A tyrosine lay at the heart of the binding site on the DUF3775 domain-containing protein from Cupriavidus. It projected from a helix, with lysines nearby, a polar loop to one side and a hydrophobic patch farther off. An 83-residue minibinder covered this surface with its second and third helices.

Target sequence: MTPNLRKTIDELVRLDRQRRAGGANSQQIPTILAGPDAVETLLATLSAEDFIYVKALMHYGRGDDFGHDAPFSKYLEWTTTNLNDGSVAYLAGKNLSEELPAGLKKLGL

Starting binder sequence: SVELSPRVRAMLEKIASSDNPKQALKTADTMIERLRRALIRTLAKGDSRQIERVVLEIQAAREAKRDAAEKLEREMAAEQAAQ

Folding the sequences together gives this model.
Amino acid sequence: MTPNLRKTIDELVRLDRQRRAGGANSQQIPTILAGPDAVETLLATLSAEDFIYVKALMHYGRGDDFGHDAPFSKYLEWTTTNLNDGSVAYLAGKNLSEELPAGLKKLGL
Amino acid sequence: SVELSPRVRAMLEKIASSDNPKQALKTADTMIERLRRALIRTLAKGDSRQIERVVLEIQAAREAKRDAAEKLEREMAAEQAAQ
């Protein structure tokens, strides 16, 4: 993982925490007016390689796709072959602020 | 309680029932953008009930988009497993 990708992952976590902390409808209006969801927008800027890493890291942190001992390399391989036009929207809907840190912890990062 | 407009409800049902999740994602994106523009207009008018309705409509459209993306993910995973 490159230093730039790590900064992007940290920013994704921060943005996800921010949007989940929002509560009342009046607090949502400035966010809606600013444009598309910030997490989705950031994910859409990633190279294919970096996006695959983040999506695989999310599944790795969640840990329920390939059994309890599957290595991160298996998550990367599966993610590479399963990428689709909806993957950005899919990943943007996930609990990134919990699952990305969990994946990093499992990697010792 | 504030009810969604009949047109928005019909569009949400089309998205949710679509056999083509990729097209449903595009439809939801278009719908969200149109509703954002409607929110700007209703804020300018100061109609608090319409503002609340449009916010709820945007929230429903975002949820419909998320559900379509999850469906597409599951279809692709099932297709890969079958190969």

Every structure and outcome described here was computed, and none was measured at the bench. Each design was built from, and compared with, the best one so far, called the incumbent.

## Design 1: A69V

Binder Ala69, on the third helix, rested against target Ala89 and Tyr90. The replacement A69V was predicted to be very harmful, and the starting design remained the incumbent. No reliable binding pose emerged, suggesting that the helices approached too closely here to admit a branched side chain.

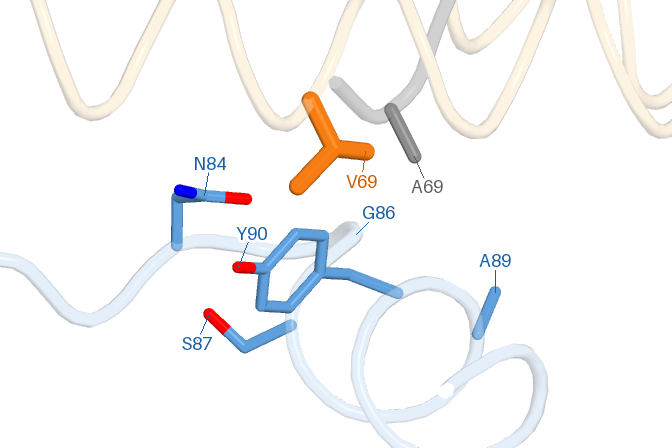
A69V is shown with the old side chain in gray, the new one in orange, and target residues including Ala89 and Tyr90 in blue. Each close-up shows one of several predicted models, with close polar atoms joined by dashes; the description keeps to bonds found in a majority of the models.

## Design 2: Q80N

Q80N shortened a binder glutamine that lay against target Thr81 and Asn82. This design ranked higher and became the incumbent. The asparagine formed hydrogen bonds with target Asn82 and the backbone of Thr81, while binder Met76 also reached Asn82. The shorter amide may have fitted more comfortably, though the new bonds were not necessarily the cause.

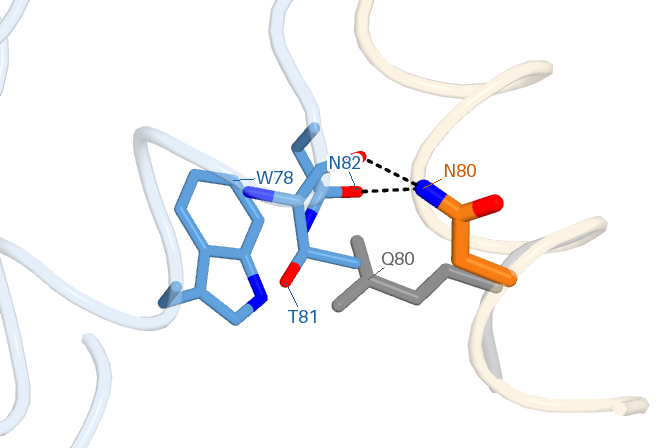
Q80N is shown beside target Trp78, Thr81 and Asn82.

## Design 3: E70D

Binder Glu70 touched target Tyr90 and formed a salt bridge with target Lys94. E70D was expected to enhance affinity and was carried forward. Aspartate kept the bridge but lost the tyrosine contact in this model. A shorter, less flexible acid may pay a smaller price for holding the same charge pair.

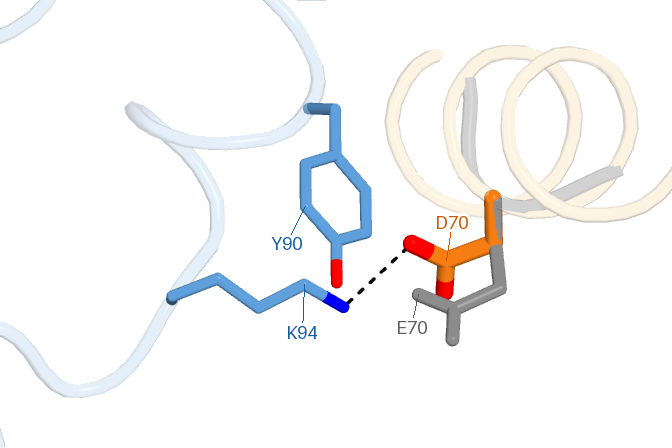
E70D appears with target Tyr90 and Lys94.

## Design 4: R36H, I51N, R62F

R36H replaced a binder arginine lying on target Ile32 and Gly35. I51N and R62F changed residues that only grazed the target, the former at Ile29 and the latter at Gln28 and Ile32. The combination ranked lower and was dropped.

Binder His36 hydrogen-bonded to the backbone of target Ile32, and binder Phe62 met target Pro36. However, binder Val55 and Gln59 lost target Asn25, and binder Arg66 came close to the like charge of target Arg19. These side effects may have outweighed the gains.

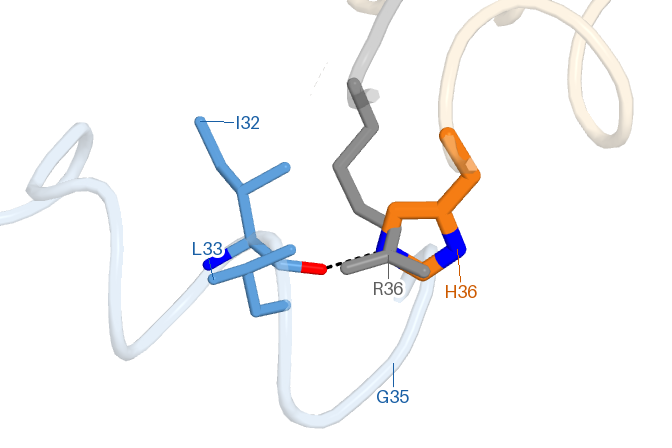
R36H is drawn with target Ile32, Leu33 and Gly35.

## Design 5: R62K, A69R, A77G

R62K altered the binder arginine skimming target Gln28 and Ile32, A69R the alanine against target Ala89 and Tyr90, and A77G the alanine on target Trp78. Together they were expected to reduce affinity sharply, and none was kept. The binder could not be placed with confidence. Crowding at position 69 was the likeliest cause, given the valine result, although the other replacements could have contributed.

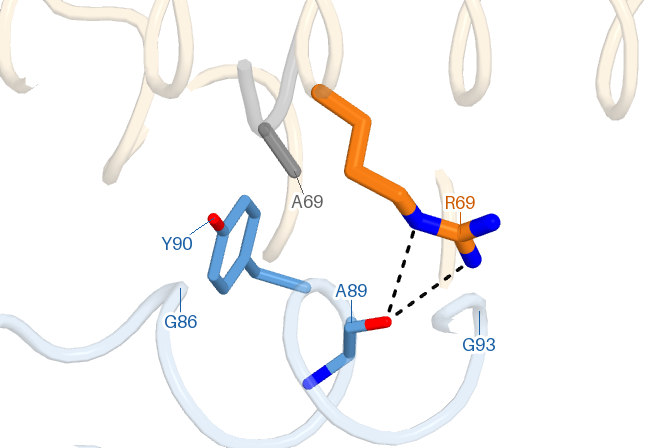
A69R is shown among target Gly86, Ala89, Tyr90 and Gly93.

## Design 6: L25F, L72N, M76Q

Binder Leu25 touched target Ala89, binder Leu72 touched target Asn84, and binder Met76 spanned target Asn82 and Asn84. The set L25F, L72N and M76Q was predicted to be harmless but no help, so the incumbent stayed. The phenylalanine added target Gly86, the asparagine hydrogen-bonded to Asn84, and the glutamine lost Asn82. Small gains and losses may have cancelled.

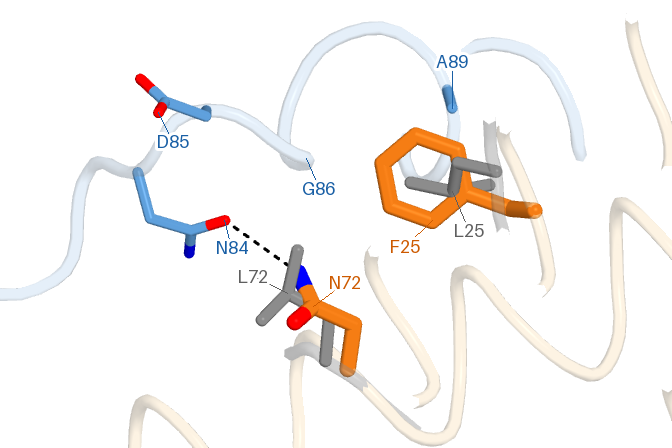
L25F and L72N appear with target Asn84, Asp85, Gly86 and Ala89.

## Design 7: Q59G, L72Y

Q59G removed a binder side chain hydrogen-bonded to target Asn25, and L72Y enlarged the leucine beside target Asn84. The pair was predicted to be helpful, and both entered the incumbent. Glycine made no lasting contact, whereas tyrosine lay across target Asp85 and Gly86 and hydrogen-bonded to Asp85. A ring with a polar tip plausibly suited this loop, but neither replacement was tested alone.

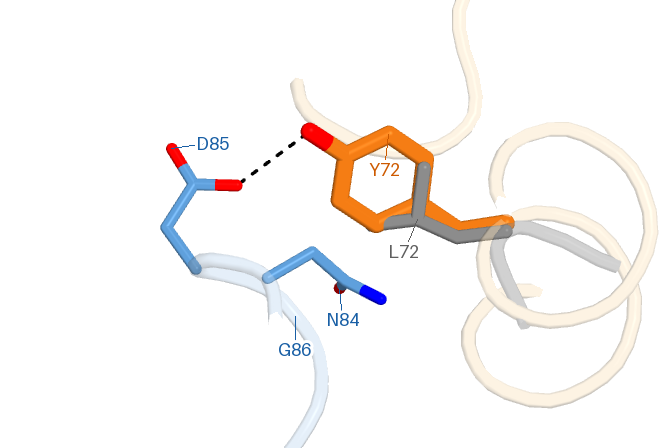
L72Y is shown by target Asn84, Asp85 and Gly86.

## Design 8: R36N, N80S

R36N changed the binder arginine on target Ile32 and Gly35, and N80S the asparagine bonded to target Thr81 and Asn82. The ranking hardly moved, and neither was retained. Binder Asn36 touched target Ala34 and hydrogen-bonded to the Gly35 backbone, while the serine only brushed its neighbours. Either the changes offset each other or the bonds at position 80 mattered little.

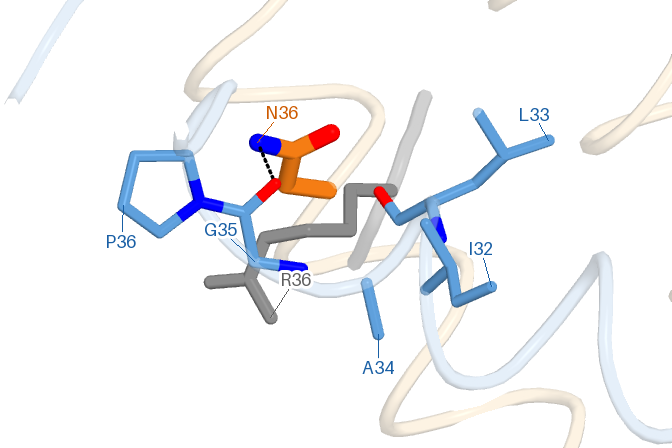
R36N is drawn along the target stretch from Ile32 to Pro36.

## Design 9: K22L, D70A, A77G

Binder Lys22 and Asp70 formed salt bridges with target Asp85 and Lys94, respectively, and binder Ala77 touched target Trp78. Combining K22L, D70A and A77G was expected to reduce affinity, so the incumbent stood. Both bridges vanished, the glycine scarcely reached Trp78, and binder Tyr72 lost its hydrogen bond to Asp85. Lost charge pairing was a reasonable explanation, though glycine could also have loosened the helix.

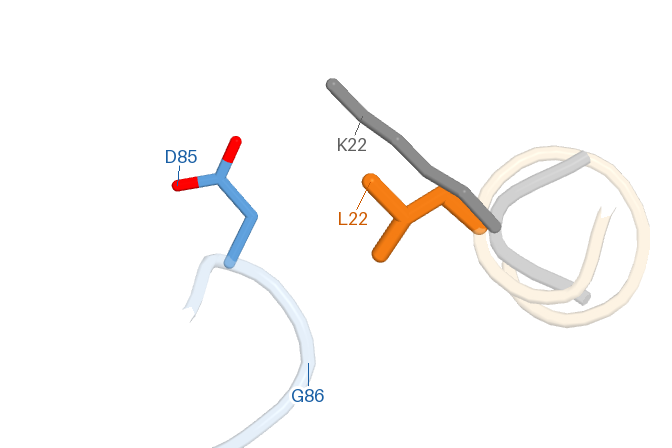
K22L appears next to target Asp85 and Gly86.

## Design 10: E52D

Binder Glu52 had no persistent partner on the target. E52D was predicted to be harmless, with no benefit to carry forward. Aspartate likewise found no partner, which probably explained the indifference.

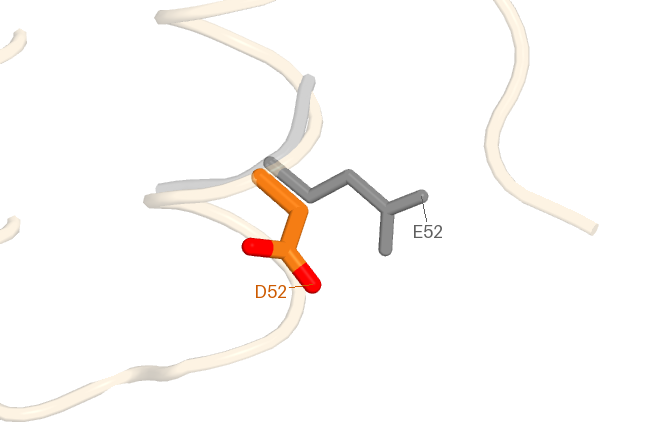
E52D is shown with no target residue near enough to draw.

## Design 11: I58T

I58T put a smaller, more polar residue where binder Ile58 met target Ile32. It ranked level with the incumbent and was left behind. Threonine still touched Ile32, so its branched shape apparently sufficed. Binder Tyr72 again lost its hydrogen bond to target Asp85, hinting that this bond was dispensable.

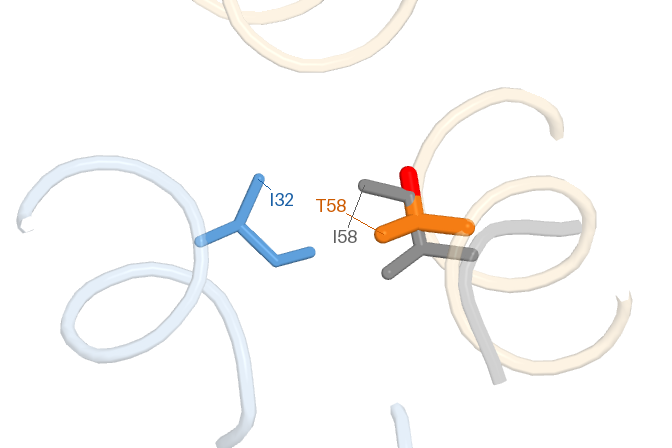
I58T is drawn against target Ile32.

## Design 12: R62M

Binder Arg62 made only glancing contact with target Gln28 and Ile32. With R62M, expected affinity was essentially unchanged, and the arginine stayed. Methionine made no consistent contact, suggesting that this position contributed little.

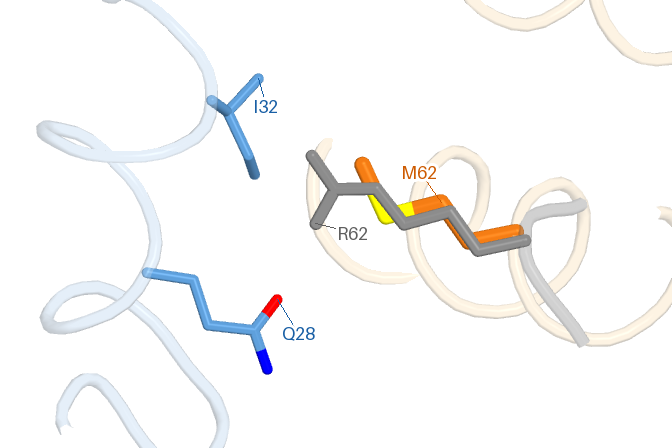
R62M appears near target Gln28 and Ile32.

## Design 13: N80M

N80M replaced the binder asparagine that hydrogen-bonded to target Thr81 and Asn82. The design ranked about the same and was not adopted. Methionine simply leaned on Asn82. The hydrogen bonds therefore seemed optional at this stage, and the contacts did not fully explain asparagine's earlier advantage over glutamine.

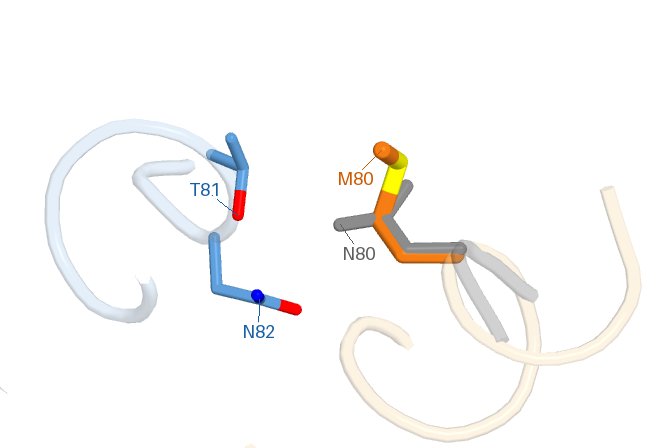
N80M is shown with target Thr81 and Asn82.

## Design 14: I51Y, M76T, A77E

I51Y, M76T and A77E changed binder residues that, respectively, grazed target Ile29, touched target Asn84 and rested on target Trp78. This design was expected to enhance affinity and took over as the incumbent.

The threonine touched target Asn82 and hydrogen-bonded to Asn84, the glutamate lay against Trp78 and Asn82, and the tyrosine made only faint contacts. The pose also shifted, moving binder Arg36 from target Ile32 onto Ala34 and Pro36, with a hydrogen bond to the Gly35 backbone. A better match to the target's asparagines may have helped, but no single replacement could be credited.

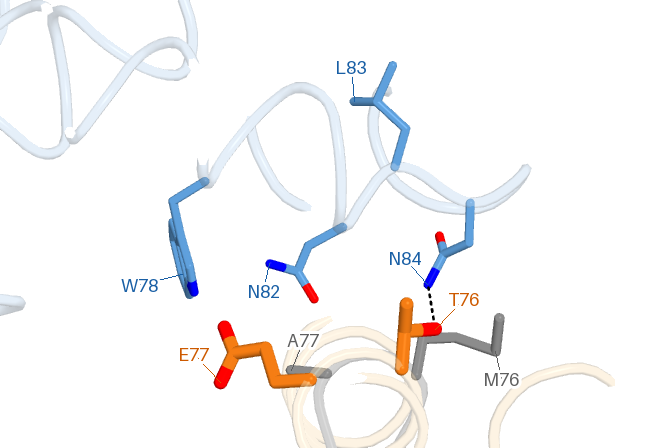
M76T and A77E appear with target Trp78, Asn82, Leu83 and Asn84.

## Design 15: K65F

Binder Lys65 formed a salt bridge with target Glu40. K65F ranked far lower and was discarded. The phenylalanine settled on target Ile32 in a shifted pose, and binder Arg36 lost its hydrogen bond to target Gly35 and its contact with Pro36. The charge pair probably helped to position the binder in a way that a hydrophobic contact could not.

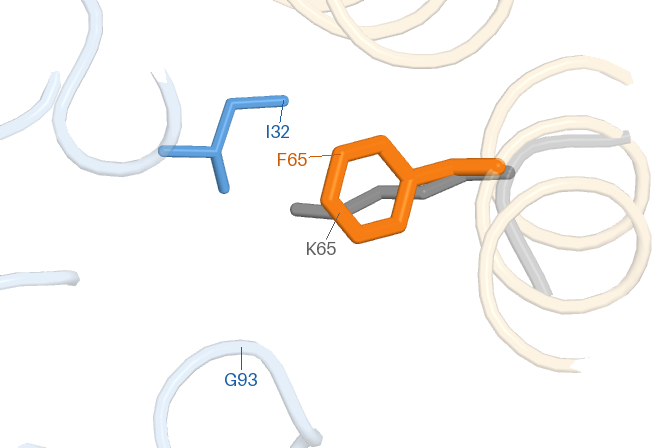
K65F is shown with target Ile32 and Gly93, with the old binder laid onto the new pose.

## Design 16: L25Y, I40L, E77D

Binder Leu25 touched target Ala89, binder Ile40 touched target Ala34, and binder Glu77 lay on target Trp78 and Asn82. Together, L25Y, I40L and E77D were predicted to be strongly harmful, and the incumbent held. The tyrosine added target Gly86, the leucine kept Ala34, and the aspartate kept Trp78 but lost Asn82. These modest differences did not explain so large a fall. A poorly accommodated hydroxyl or aspartate's weak helix preference might have contributed.

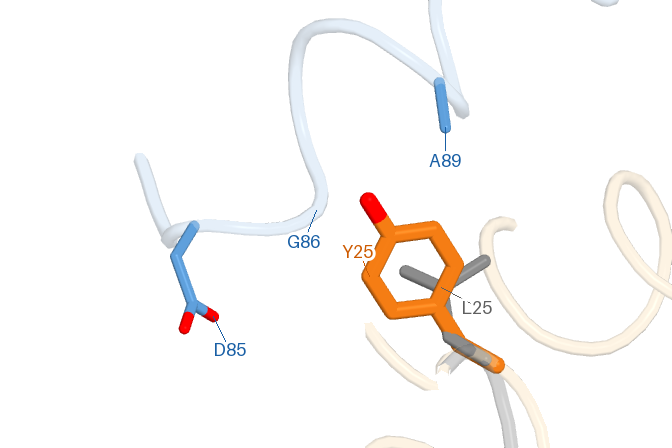
L25Y is drawn beside target Asp85, Gly86 and Ala89.

## Design 17: K22R

K22R exchanged the binder lysine paired with target Asp85 for arginine. The replacement was predicted to be harmless, but it brought no gain and was not kept. Arginine preserved the salt bridge and also lay against Asp85, suggesting that either positive side chain served.

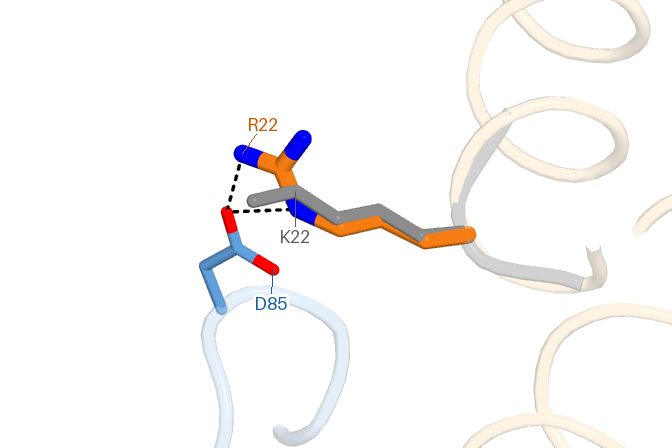
K22R appears with target Asp85.

## Design 18: Y51W

Binder Tyr51 lightly brushed target Gln28, Pro30 and Leu33. Y51W left the ranking about where it was, and tyrosine remained. Tryptophan rested on target Ser26 and Ile29, while binder Arg36 and Leu39 returned to target Ile32. This end of the interface seemed to accept alternative arrangements about equally.

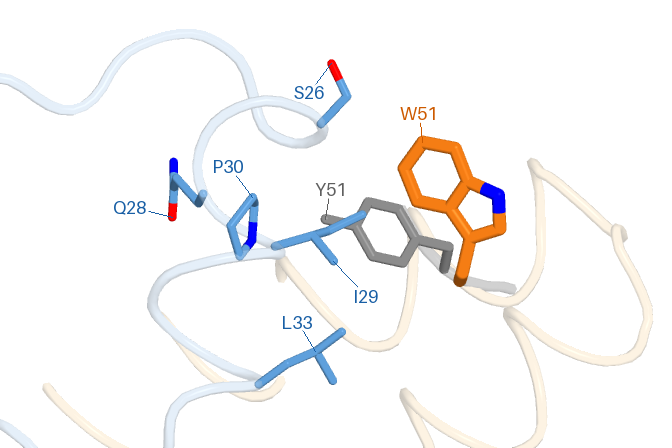
Y51W is shown among target Ser26, Gln28, Ile29, Pro30 and Leu33.

## The best design and its lessons

Design 14 was the best overall, carrying I51Y, Q59G, E70D, L72Y, M76T, A77E and Q80N. It ranked far higher than the starting binder, and its interface was predicted with confidence.

Final binder sequence: SVELSPRVRAMLEKIASSDNPKQALKTADTMIERLRRALIRTLAKGDSRQYERVVLEIGAAREAKRDAADKYERETEAENAAQ

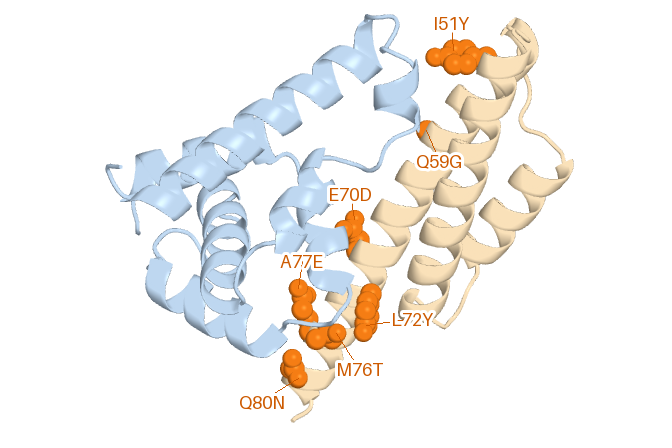
The final complex is shown with the target in pale blue, the binder in pale orange, and side chains that differ from the start as orange spheres.

The predictions favored a close-fitting third helix with well-placed charges. Binder position 69 was best left as alanine against target Ala89 and Tyr90. Around it, the preferred binder had lysine at 65 for target Glu40, aspartate rather than glutamate at 70 for target Lys94, and lysine or arginine at 22 for target Asp85. Binder Glu73 paired with target Lys55 but was never varied.

Along the target stretch from Trp78 to Gly86, the predictions favored side chains combining packing with polarity: binder Tyr72, Thr76 and Glu77, each of which arrived with other replacements, and Asn80, where methionine did about as well. Binder Arg36, Leu39, Ile40, Leu43 and Val55 covered the largely hydrophobic target patch from Pro30 to Pro36, while binder positions 51, 52, 58 and 62 tolerated the single replacements tried.

The predictions argued most clearly against enlarging binder Ala69 or trading Lys65 for an aromatic ring. They also disfavored stripping the charges at 22 and 70 alongside A77G, and the combinations of L25Y with I40L and E77D and of R36H with I51N and R62F, although the blame within each set remained unresolved.